Design review of a nanobody against 5-hydroxyisourate hydrolase

The target is 5-hydroxyisourate hydrolase: MSKITSHVLDASRGKPAEGVPISLERNNDGKWVELSKASTNSDGRAPDLWSDGMKLEAGIYRLTFDTQKYFQSIGVKGFYPHVPIVFEIHDAAQHYHVPLLISPFSYSTYRGS

The starting nanobody, numbered sequentially along its chain, is: QVQLVESGGGLVQPGGSLRLSCAASGRADFGRTMAMAAWFRQAPGQGLEAVATIFTGFGGSYYADSVKGRFTISRDNSKNTLYLQMNSLRAEDTAVYYCAAAESWEDKNYYWGQGTLVTVSS

Predicted structure:
């Protein structure tokens, strides 16, 4: 099933990051258009980010993770106000999983499975 | 195939230090094919506890509260070896220590070493 998904781990605590707001946008002719918003659940996943009625198209997308809100909710100061991850989809028939590892002063992302 | 082989366990007095090593071979490469590597321990009659975790391509490590400030996880990519430096050892650190690695942190499908025993006693 073609879709965009994500998963967030708090690497500094060794557990899923619950309550991270995520927005998904597509770039339409130089403008970012919001497609959805969700928050991560207790497993660090955001199943509401991609709904069954959404159609994946080729294009440039941005996932923005509100990591500051997350770290503030657990009493921790982070370095990043948020984490924007821009990526390009060429083949709209595939599943694109974009996980995020976070700590207060570092993050890492890659195309997952 | 994936092989992880621990070494460096033994008997040590409280307040002492040990350095554990885990040599990886086969498809296991701590700097490339493994997204995470960790040390776990199991004390007699207890469950398995994650002690320290390192993530490939990431600037942070996880430590259990019980070992923070005393233990340091590291790796040497040229030797394909994971380390656990254990300082200020206490009796409650007595356990079998296991090296573990995973190709993805999401599924927690670990490859495991055979374990090395650390005994902390007078």
């Amino acid at each position: 099933m073609s879709k965009i998904t994500s998963h967030v781990l708090d690497a500094s605590r060794g557990k899923p990051a619950e309550g991270v707001p995520i927005s998904l946008e597509r770039n339409n002719d130089g403008k970012w258009v919001e497609l959805s918003k969700a928050s991560t659940n207790s497993d660090g996943r955001a199943p509401d980010l991609w709904s069954d009625g959404m159609k994946l198209e080729a294009g440039i997308y941005r996932l923005t993770f509100d990591t500051q809100k997350y770290f503030q909710s657990i009493g921790v100061k982070g370095f990043y106000p948020h984490v924007p991850i821009v990526f390009e989809i060429h083949d709209a028939a595939q599943h694109y999983h974009v996980p995020l590892l976070i700590s207060p002063f570092s993050y890492s992302t890659y195309r997952g499975s | 195939q994936v092989q992880l082989v621990e070494s460096g366990g033994g008997l040590v007095q409280p307040g002492g230090s040990l350095r554990l090593s885990c040599a990886a071979s086969g498809r296991a490469d701590f700097g490339r094919t493994m997204a995470m590597a960790a040390w776990f321990r199991q004390a007699p009659g207890q469950g398995l506890e994650a002690v320290a975790t390192i993530f490939t391509g990431f600037g942070g490590s996880y430590y259990a509260d019980s070992v923070k400030g005393r233990f340091t996880i590291s790796r040497d990519n040229s030797k394909n070896t994971l380390y656990l430096q254990m300082n200020s050892l206490r009796a409650e650190d007595t356990a079998v220590y296991y090296c573990a690695a995973a190709e993805s942190w999401e599924d927690k499908n670990y490859y495991w070493g055979q374990g090395t025993l650390v005994t902390v006693s007078s």

All structures and outcomes here are computed predictions, and none has been tested by experiment.

The first step is G59A in the binder's CDR2, where Gly59 only grazes the target's Ser106. The edit seems to help predicted binding, and the variant becomes the running best. Ala59 makes the same faint contact, so the interface does not explain the gain. Alanine allows fewer backbone conformations than glycine and may steady the loop.

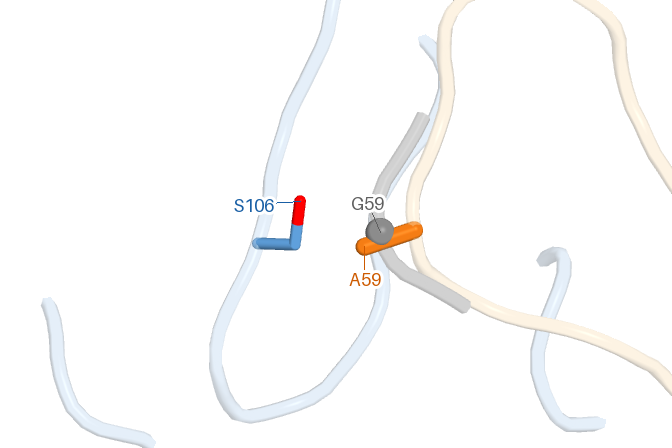
G59A beside target Ser106, with the old side chain in gray, the new one in orange and the target's residues in blue. The close-ups each come from a single predicted structure, whose polar contacts are dashed; the description keeps to bonds found in a majority of the models.

Step 2 is F58V. The binder's Phe58, also in CDR2, lies across target Ala11, Leu101, Ile102, Ser103, Ser106, Tyr107 and Ser108. The prediction shows essentially no change from the running best, so Phe58 stays. Val58 reaches only Leu101, Ser106 and Tyr107, but the backbone of binder Ala59 gains hydrogen bonds to target Ser103 and Ser106. These bonds may make up for the packing lost with the ring.

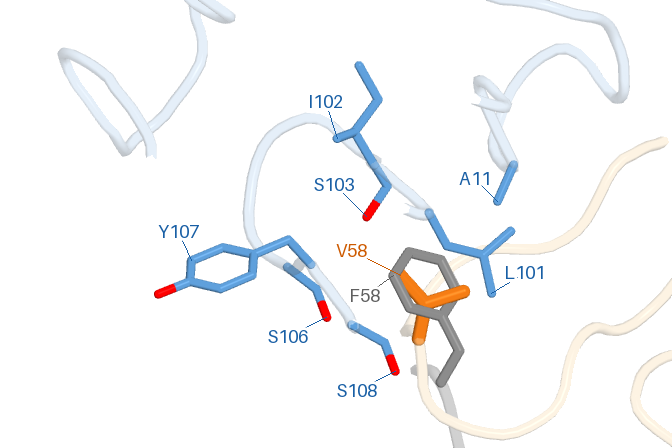
F58V with target Ala11, Leu101 to Ser103 and Ser106 to Ser108.

Step 3, F58Y+A59Q, changes that same broadly packed phenylalanine and the alanine that brushes target Ser106. The predicted effect on binding is strongly negative, and neither edit is kept. The variant cannot be placed reliably on the target, which leaves no new contacts to read. A hydroxyl and a longer polar side chain could each crowd this part of CDR2, but their effects cannot be separated.

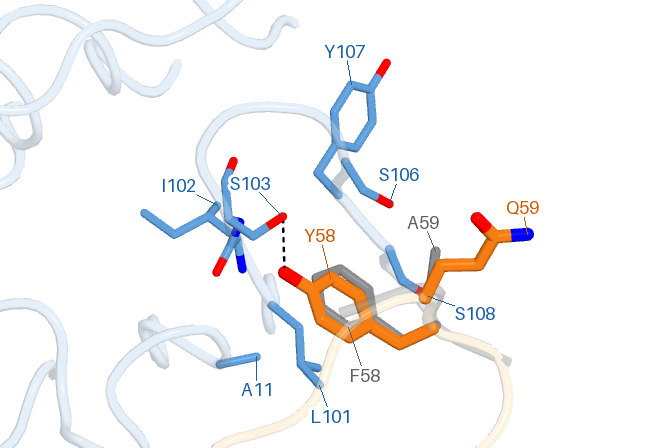
F58Y+A59Q among target residues including Leu101, Ser103 and Ser106.

Step 4 is F58Y+W105Y. Binder Phe58 covers the patch around target Leu101, while Trp105 in CDR3 rests against target His7, Val8, Leu9, Pro99 and Leu101 and hydrogen-bonds to target Tyr110. Here the pair sharply lowers predicted binding and is dropped. No trustworthy complex emerges. Tyrosine may cover this largely nonpolar surface less well than an indole, although F58Y appears in the previous loss too and could be responsible.

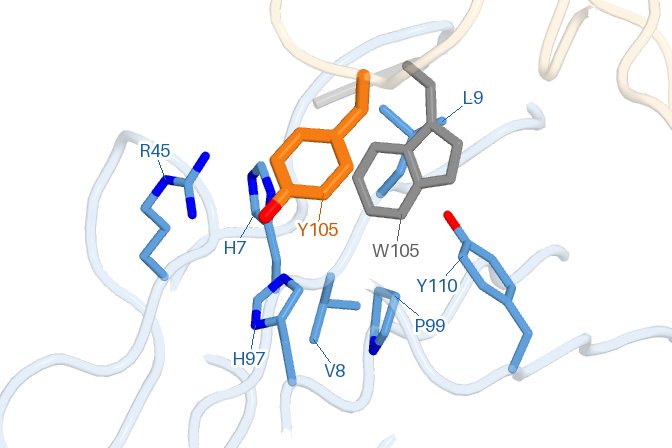
W105Y laid onto the earlier design's pose, with target His7, Leu9, Pro99 and Tyr110 among the residues drawn.

Step 5 is Y62H, at a CDR2 tyrosine that leans on target Arg13 and Gly14. Under this edit, modelled binding is worse, and the running best keeps Tyr62. His62 still meets both residues and adds target Ser12, so the loss is not evident from the contacts. The smaller ring may simply fit this target loop less well.

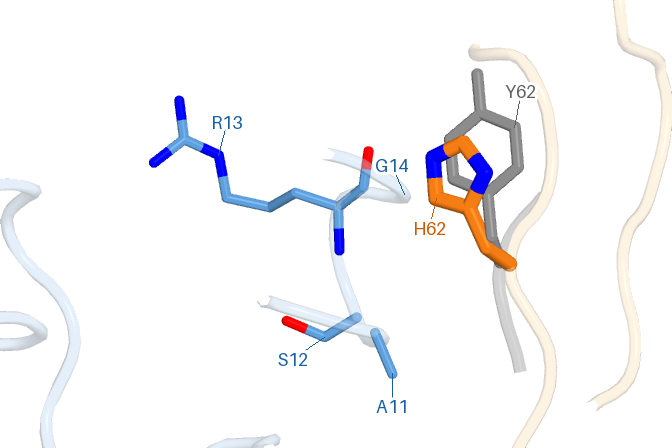
Y62H next to target Ala11, Ser12, Arg13 and Gly14.

Step 6, F58H+Y62I, replaces the binder's ring on the target's Leu101 patch and its ring on target Arg13 and Gly14. The combination is predicted to be unfavorable for binding and is set aside. His58 retains most of the old packing and hydrogen-bonds to target Ser103 and Ser108, and the backbone of binder Gly57 also bonds to Ser108. Ile62 sits on target Ala11 and Ser12 instead of the tyrosine's partners. The new hydrogen bonds may not repay the cost of taking polar groups out of water, though either edit could cause the decline.

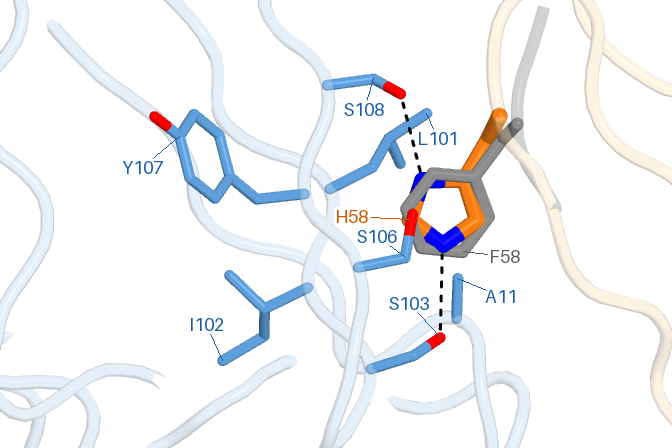
F58H with nearby target residues, including Leu101, Ser103 and Ser108.

Step 7 is E106D in CDR3. The binder's Glu106 lies against target His7 and His97, hydrogen-bonds to both and forms a salt bridge with target Arg45. The edit seems to hurt predicted binding, so glutamate stays. Asp106 still touches His7 and bonds to His97, and it makes backbone hydrogen bonds to His7 and Arg45, but the salt bridge is gone. Binder Trp105 gains packing against target Tyr110. Since the charge is unchanged, the likely problem is reach, aspartate being shorter by a methylene.

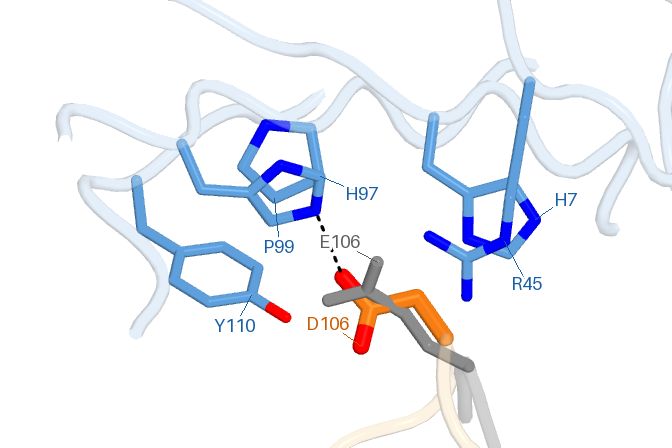
E106D with target His7, Arg45, His97, Pro99 and Tyr110.

Step 8, F58M+E106S, alters both the binder's ring on the Leu101 patch and its acid facing target His7, Arg45 and His97. The result is a large predicted regression from the running best, and both edits are discarded. The binder's position is too uncertain to assign contacts. Serine lacks the charge and length of glutamate, which would fit the previous step, but methionine may share the blame.

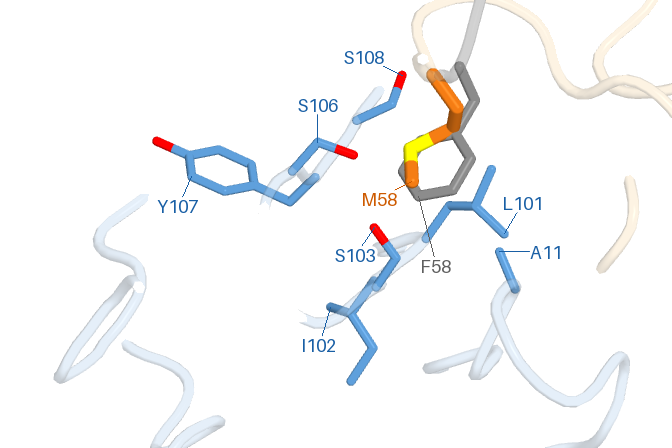
F58M against target residues including Ala11, Leu101 and Tyr107.

Step 9 is G57P+Y62R, both in CDR2. Gly57 makes only glancing contact with target Ser108, and Tyr62 rests on target Arg13 and Gly14. The computed effect on binding is strongly negative, so the running best is unchanged. There is no dependable pose to inspect. Proline could distort the loop, and an arginine could be repelled by target Arg13, but neither is tested alone.

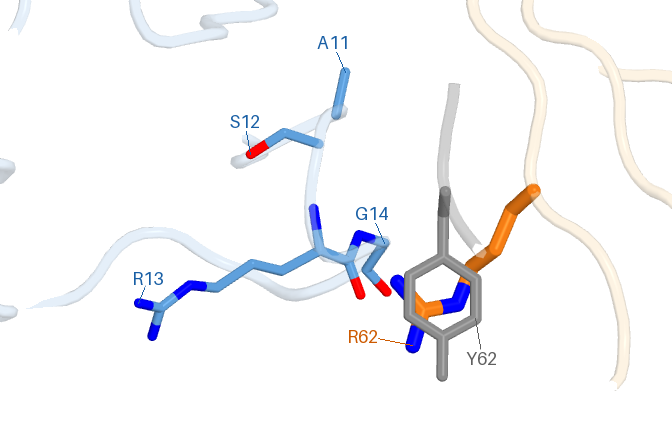
Y62R alongside the target stretch from Ala11 to Gly14.

Step 10 is Y62N+K108L. It again replaces the tyrosine on target Arg13 and Gly14, along with Lys108 in CDR3, which has no consistent partner on the target. Here the pair raises predicted binding, and both edits join G59A in the running best. Asn62 fits against target Ala11 and Ser12 and hydrogen-bonds to Ser103, while Leu108 meets target Leu9, Lys15 and Pro16.

The pose also shifts. Binder Met36 in CDR1 now touches target Gly14, framework Ala50 touches target Arg13, and Thr53 in CDR2 bonds to the backbone of target Ala11. Binder Phe58 loses its contacts with Ala11, Ile102 and Ser103. Leucine plausibly supplies a nonpolar foothold while the compact asparagine lets CDR2 settle differently, but the credit belongs to the pair.

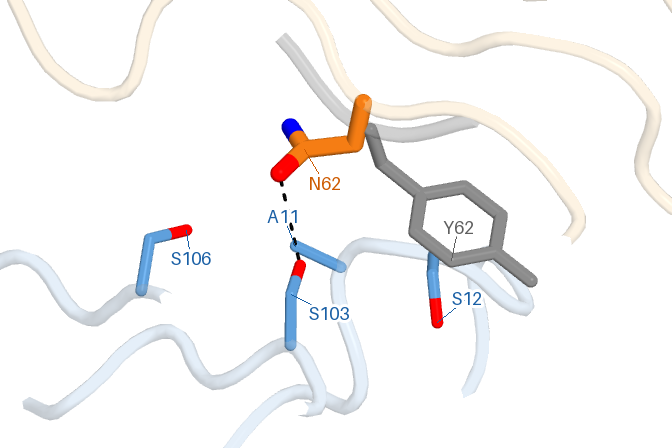
Y62N, with the old binder laid onto the new pose, near target Ala11, Ser12, Ser103 and Ser106.

Step 11 is F55I+N62Y. In CDR2, Phe55 contacts target Leu9, Ala11 and Leu101, and Asn62 has its contacts with Ala11, Ser12 and Ser103. Under these edits, predicted binding is about the same, and they are not carried forward. Ile55 only skims the phenylalanine's partners, Tyr62 touches just Ala11, and binder Thr53 loses its hydrogen bond. The thinner contacts do not explain the level result, and one edit may be offsetting the other.

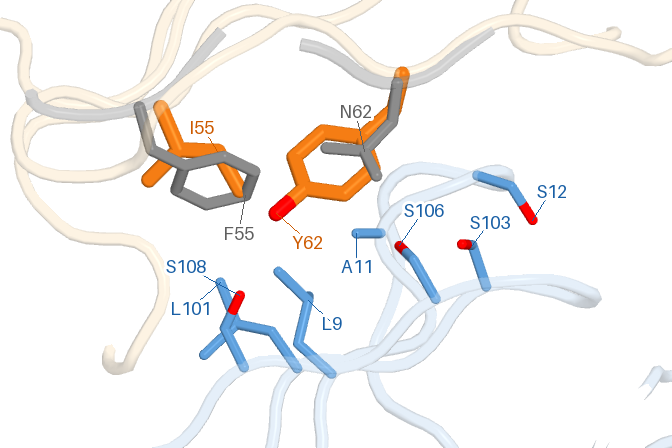
F55I+N62Y with target residues including Leu9, Ala11, Leu101 and Ser103.

Step 12 is F58D. In the current pose, binder Phe58 rests on the target's Leu101 and Tyr110. The edit is predicted to be highly unfavorable for binding and is rejected. The variant has no convincing placement on the target. Aspartate probably removes nonpolar cover and puts a charge where it is costly to bury. Valine, tolerated here in the earlier pose, is also small, which suggests that polarity matters more than size.

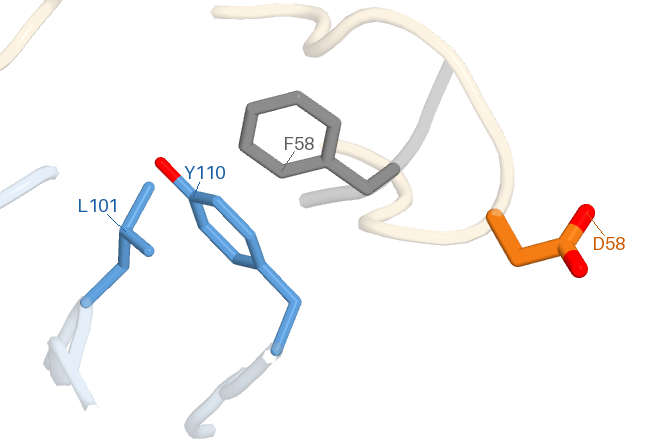
F58D beside target Leu101 and Tyr110.

Step 13 applies E106D to the present running best. Binder Glu106 still contacts and hydrogen-bonds to target His7 and His97, but now reaches Arg45 through a backbone hydrogen bond. The edit seems to hurt predicted binding severely, and Glu106 is retained. This time no reliable complex is obtained. With no salt bridge to lose in this pose, the result suggests that glutamate's length also matters for engaging the histidines.

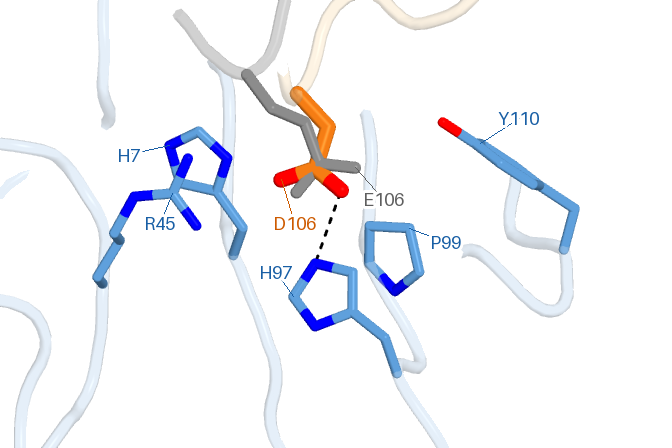
E106D with the surrounding target residues, including His7, Arg45 and His97.

Step 14 is N62M, replacing the binder asparagine that sits on target Ala11 and Ser12 and bonds to Ser103. The prediction is a large regression from the running best, so Asn62 stays. Met62 extends to target Ala11, Leu101, Ile102, Ser103 and Tyr107, but the hydrogen bond disappears and binder Met36 comes away from target Gly14. The longer side chain touches more of the target, apparently at the expense of a specific polar contact and the fit nearby.

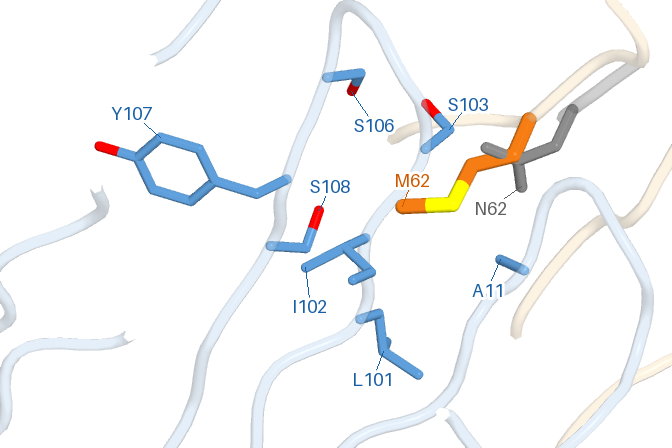
N62M among target residues including Ala11, Ile102, Ser103 and Tyr107.

Step 15 is E106R+L108H in CDR3. Glu106 engages target His7, His97 and Arg45, and Leu108 lies on target Leu9, Lys15 and Pro16. The effect on modelled binding is strongly negative, and the pair is dropped. No contacts can be assigned with confidence. Reversing the charge next to Arg45 is a plausible cause, though a more polar residue in place of the leucine could contribute.

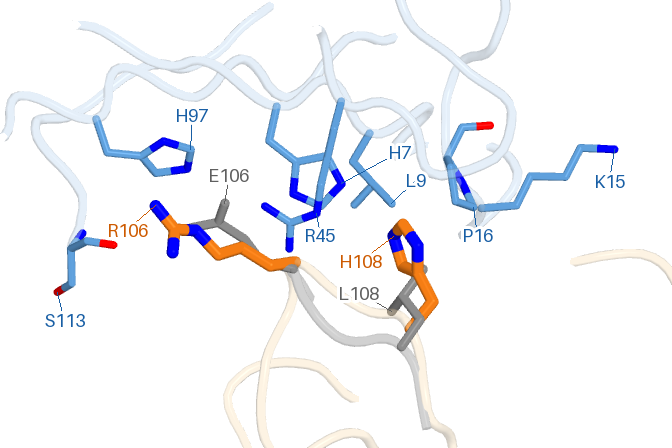
E106R+L108H laid onto the earlier design's pose, near target His7, Leu9, Lys15, Pro16, Arg45 and His97.

Step 16 is Y110F. The binder's own Tyr110, in CDR3, hydrogen-bonds to the backbone of target Gly14. Here the edit greatly lowers predicted binding and is not kept. Phe110 has no lasting contact with the target, binder Met36 loses Gly14, and binder Asn62 loses Ser12, although Glu106 regains its salt bridge to target Arg45. Only a hydroxyl has been removed, so its hydrogen bond probably helps hold this side of the binder in position.

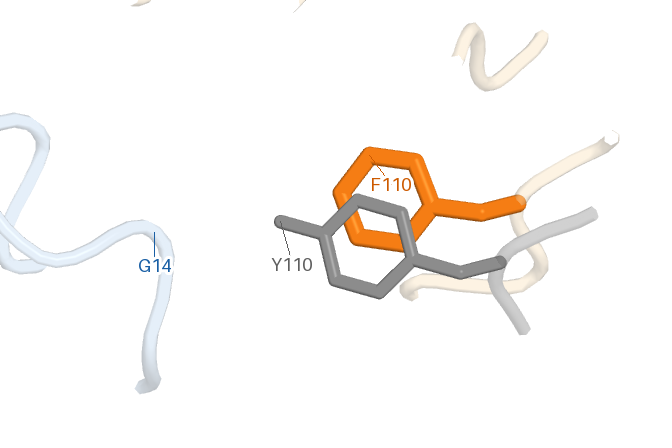
Y110F on the binder, next to target Gly14.

Step 17 is T53I, at the CDR2 threonine that bonds to the backbone of target Ala11. Under T53I, predicted binding is essentially unaffected, and threonine stays. Ile53 gives up the hydrogen bond and leans on target Arg13, while binder Met36 loses contact with target Gly14. The added packing may roughly balance those losses.

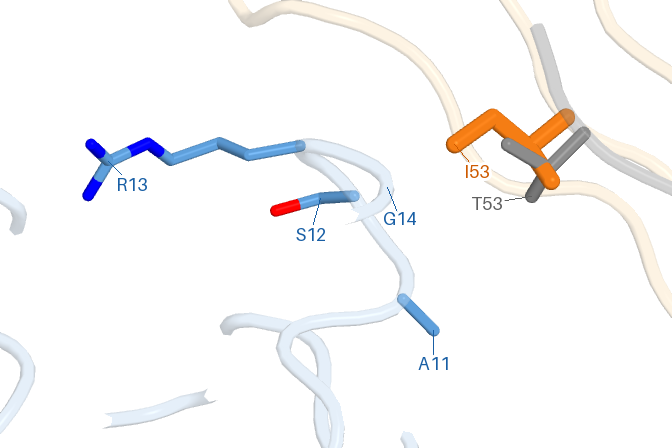
T53I with target Ala11, Ser12, Arg13 and Gly14.

Step 18 is F55L, replacing the CDR2 ring that touches target Leu9, Ala11 and Leu101. The edit is predicted to be favorable for binding and enters the running best. Leu55 contacts only Leu101, so extra packing cannot account for the gain. Leucine may fit the available space with less strain while keeping the site nonpolar.

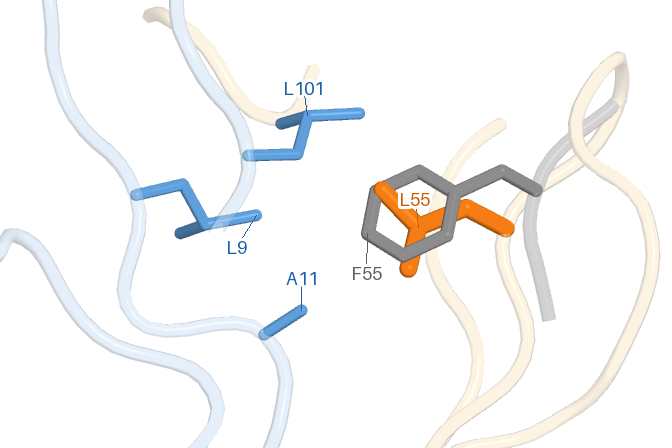
F55L beside target Leu9, Ala11 and Leu101.

Step 19 is N62Y on its own. Binder Asn62 still lies against target Ala11 and Ser12 and hydrogen-bonds to Ser103. The edit seems to hurt predicted binding, and asparagine is retained. Tyr62 touches Ala11 and Ser103 but loses the hydrogen bond and the Ser12 contact. This supports a preference for a compact polar side chain in this pose. The level result in step 11 could mean that F55I masks a similar cost.

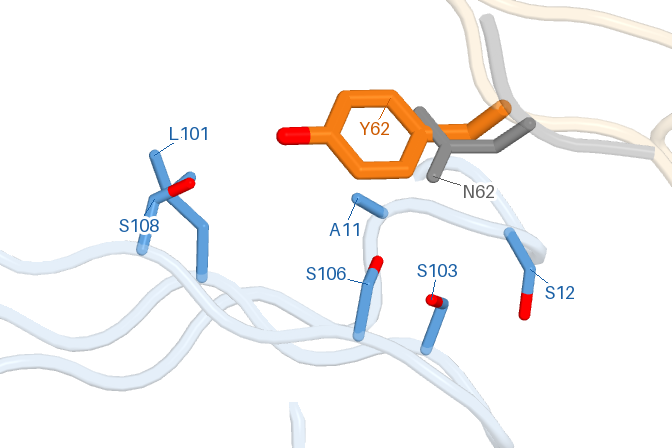
N62Y with target residues including Ala11, Ser12 and Ser103.

The best design overall is the variant from step 18, which carries F55L+G59A+Y62N+K108L. It ranks far above the start in predicted binding, and its interface is modelled with moderate confidence.

Its sequence is: QVQLVESGGGLVQPGGSLRLSCAASGRADFGRTMAMAAWFRQAPGQGLEAVATILTGFAGSNYADSVKGRFTISRDNSKNTLYLQMNSLRAEDTAVYYCAAAESWEDLNYYWGQGTLVTVSS

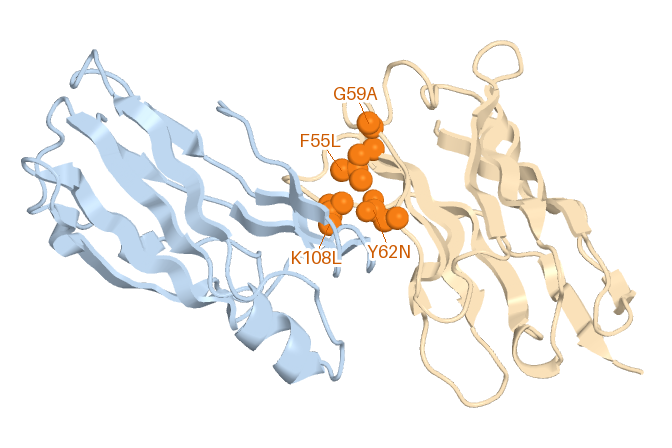
The whole final complex, with the target in pale blue, the binder in pale orange and the side chains that differ from the start as orange spheres.

The predictions favor a binder that combines nonpolar cover around target Leu9 and Leu101 with precisely placed polar groups. The clearest requirements, each supported by single edits, are glutamate at binder position 106 to reach target His7 and His97, tyrosine at 110 to bond to the backbone of target Gly14, and asparagine at 62 to bond to target Ser103. For the nonpolar cover, they favor leucine at binder position 55 and a hydrophobic residue such as phenylalanine at 58, with alanine preferred to glycine at 59. Binder Trp105, over target His7, Leu9, Pro99, Leu101 and Tyr110, and binder Leu108, on target Lys15 and Pro16, also look worth keeping, although neither position is varied alone. Binder position 53 accepts either threonine or isoleucine.

In the binder, the predictions argue against shortening the acid at 106, removing the hydroxyl at 110, putting an acid at 58, or replacing Asn62 with methionine or tyrosine. Tyrosine at 58, proline at 57 and arginine at 62 or 106 are suspect, on the weaker evidence of paired edits. Reaching more target residues is a poor guide here, and the predictions favor side chains that fit while leaving the hydrogen bonds to target His7, His97, Gly14 and Ser103 intact.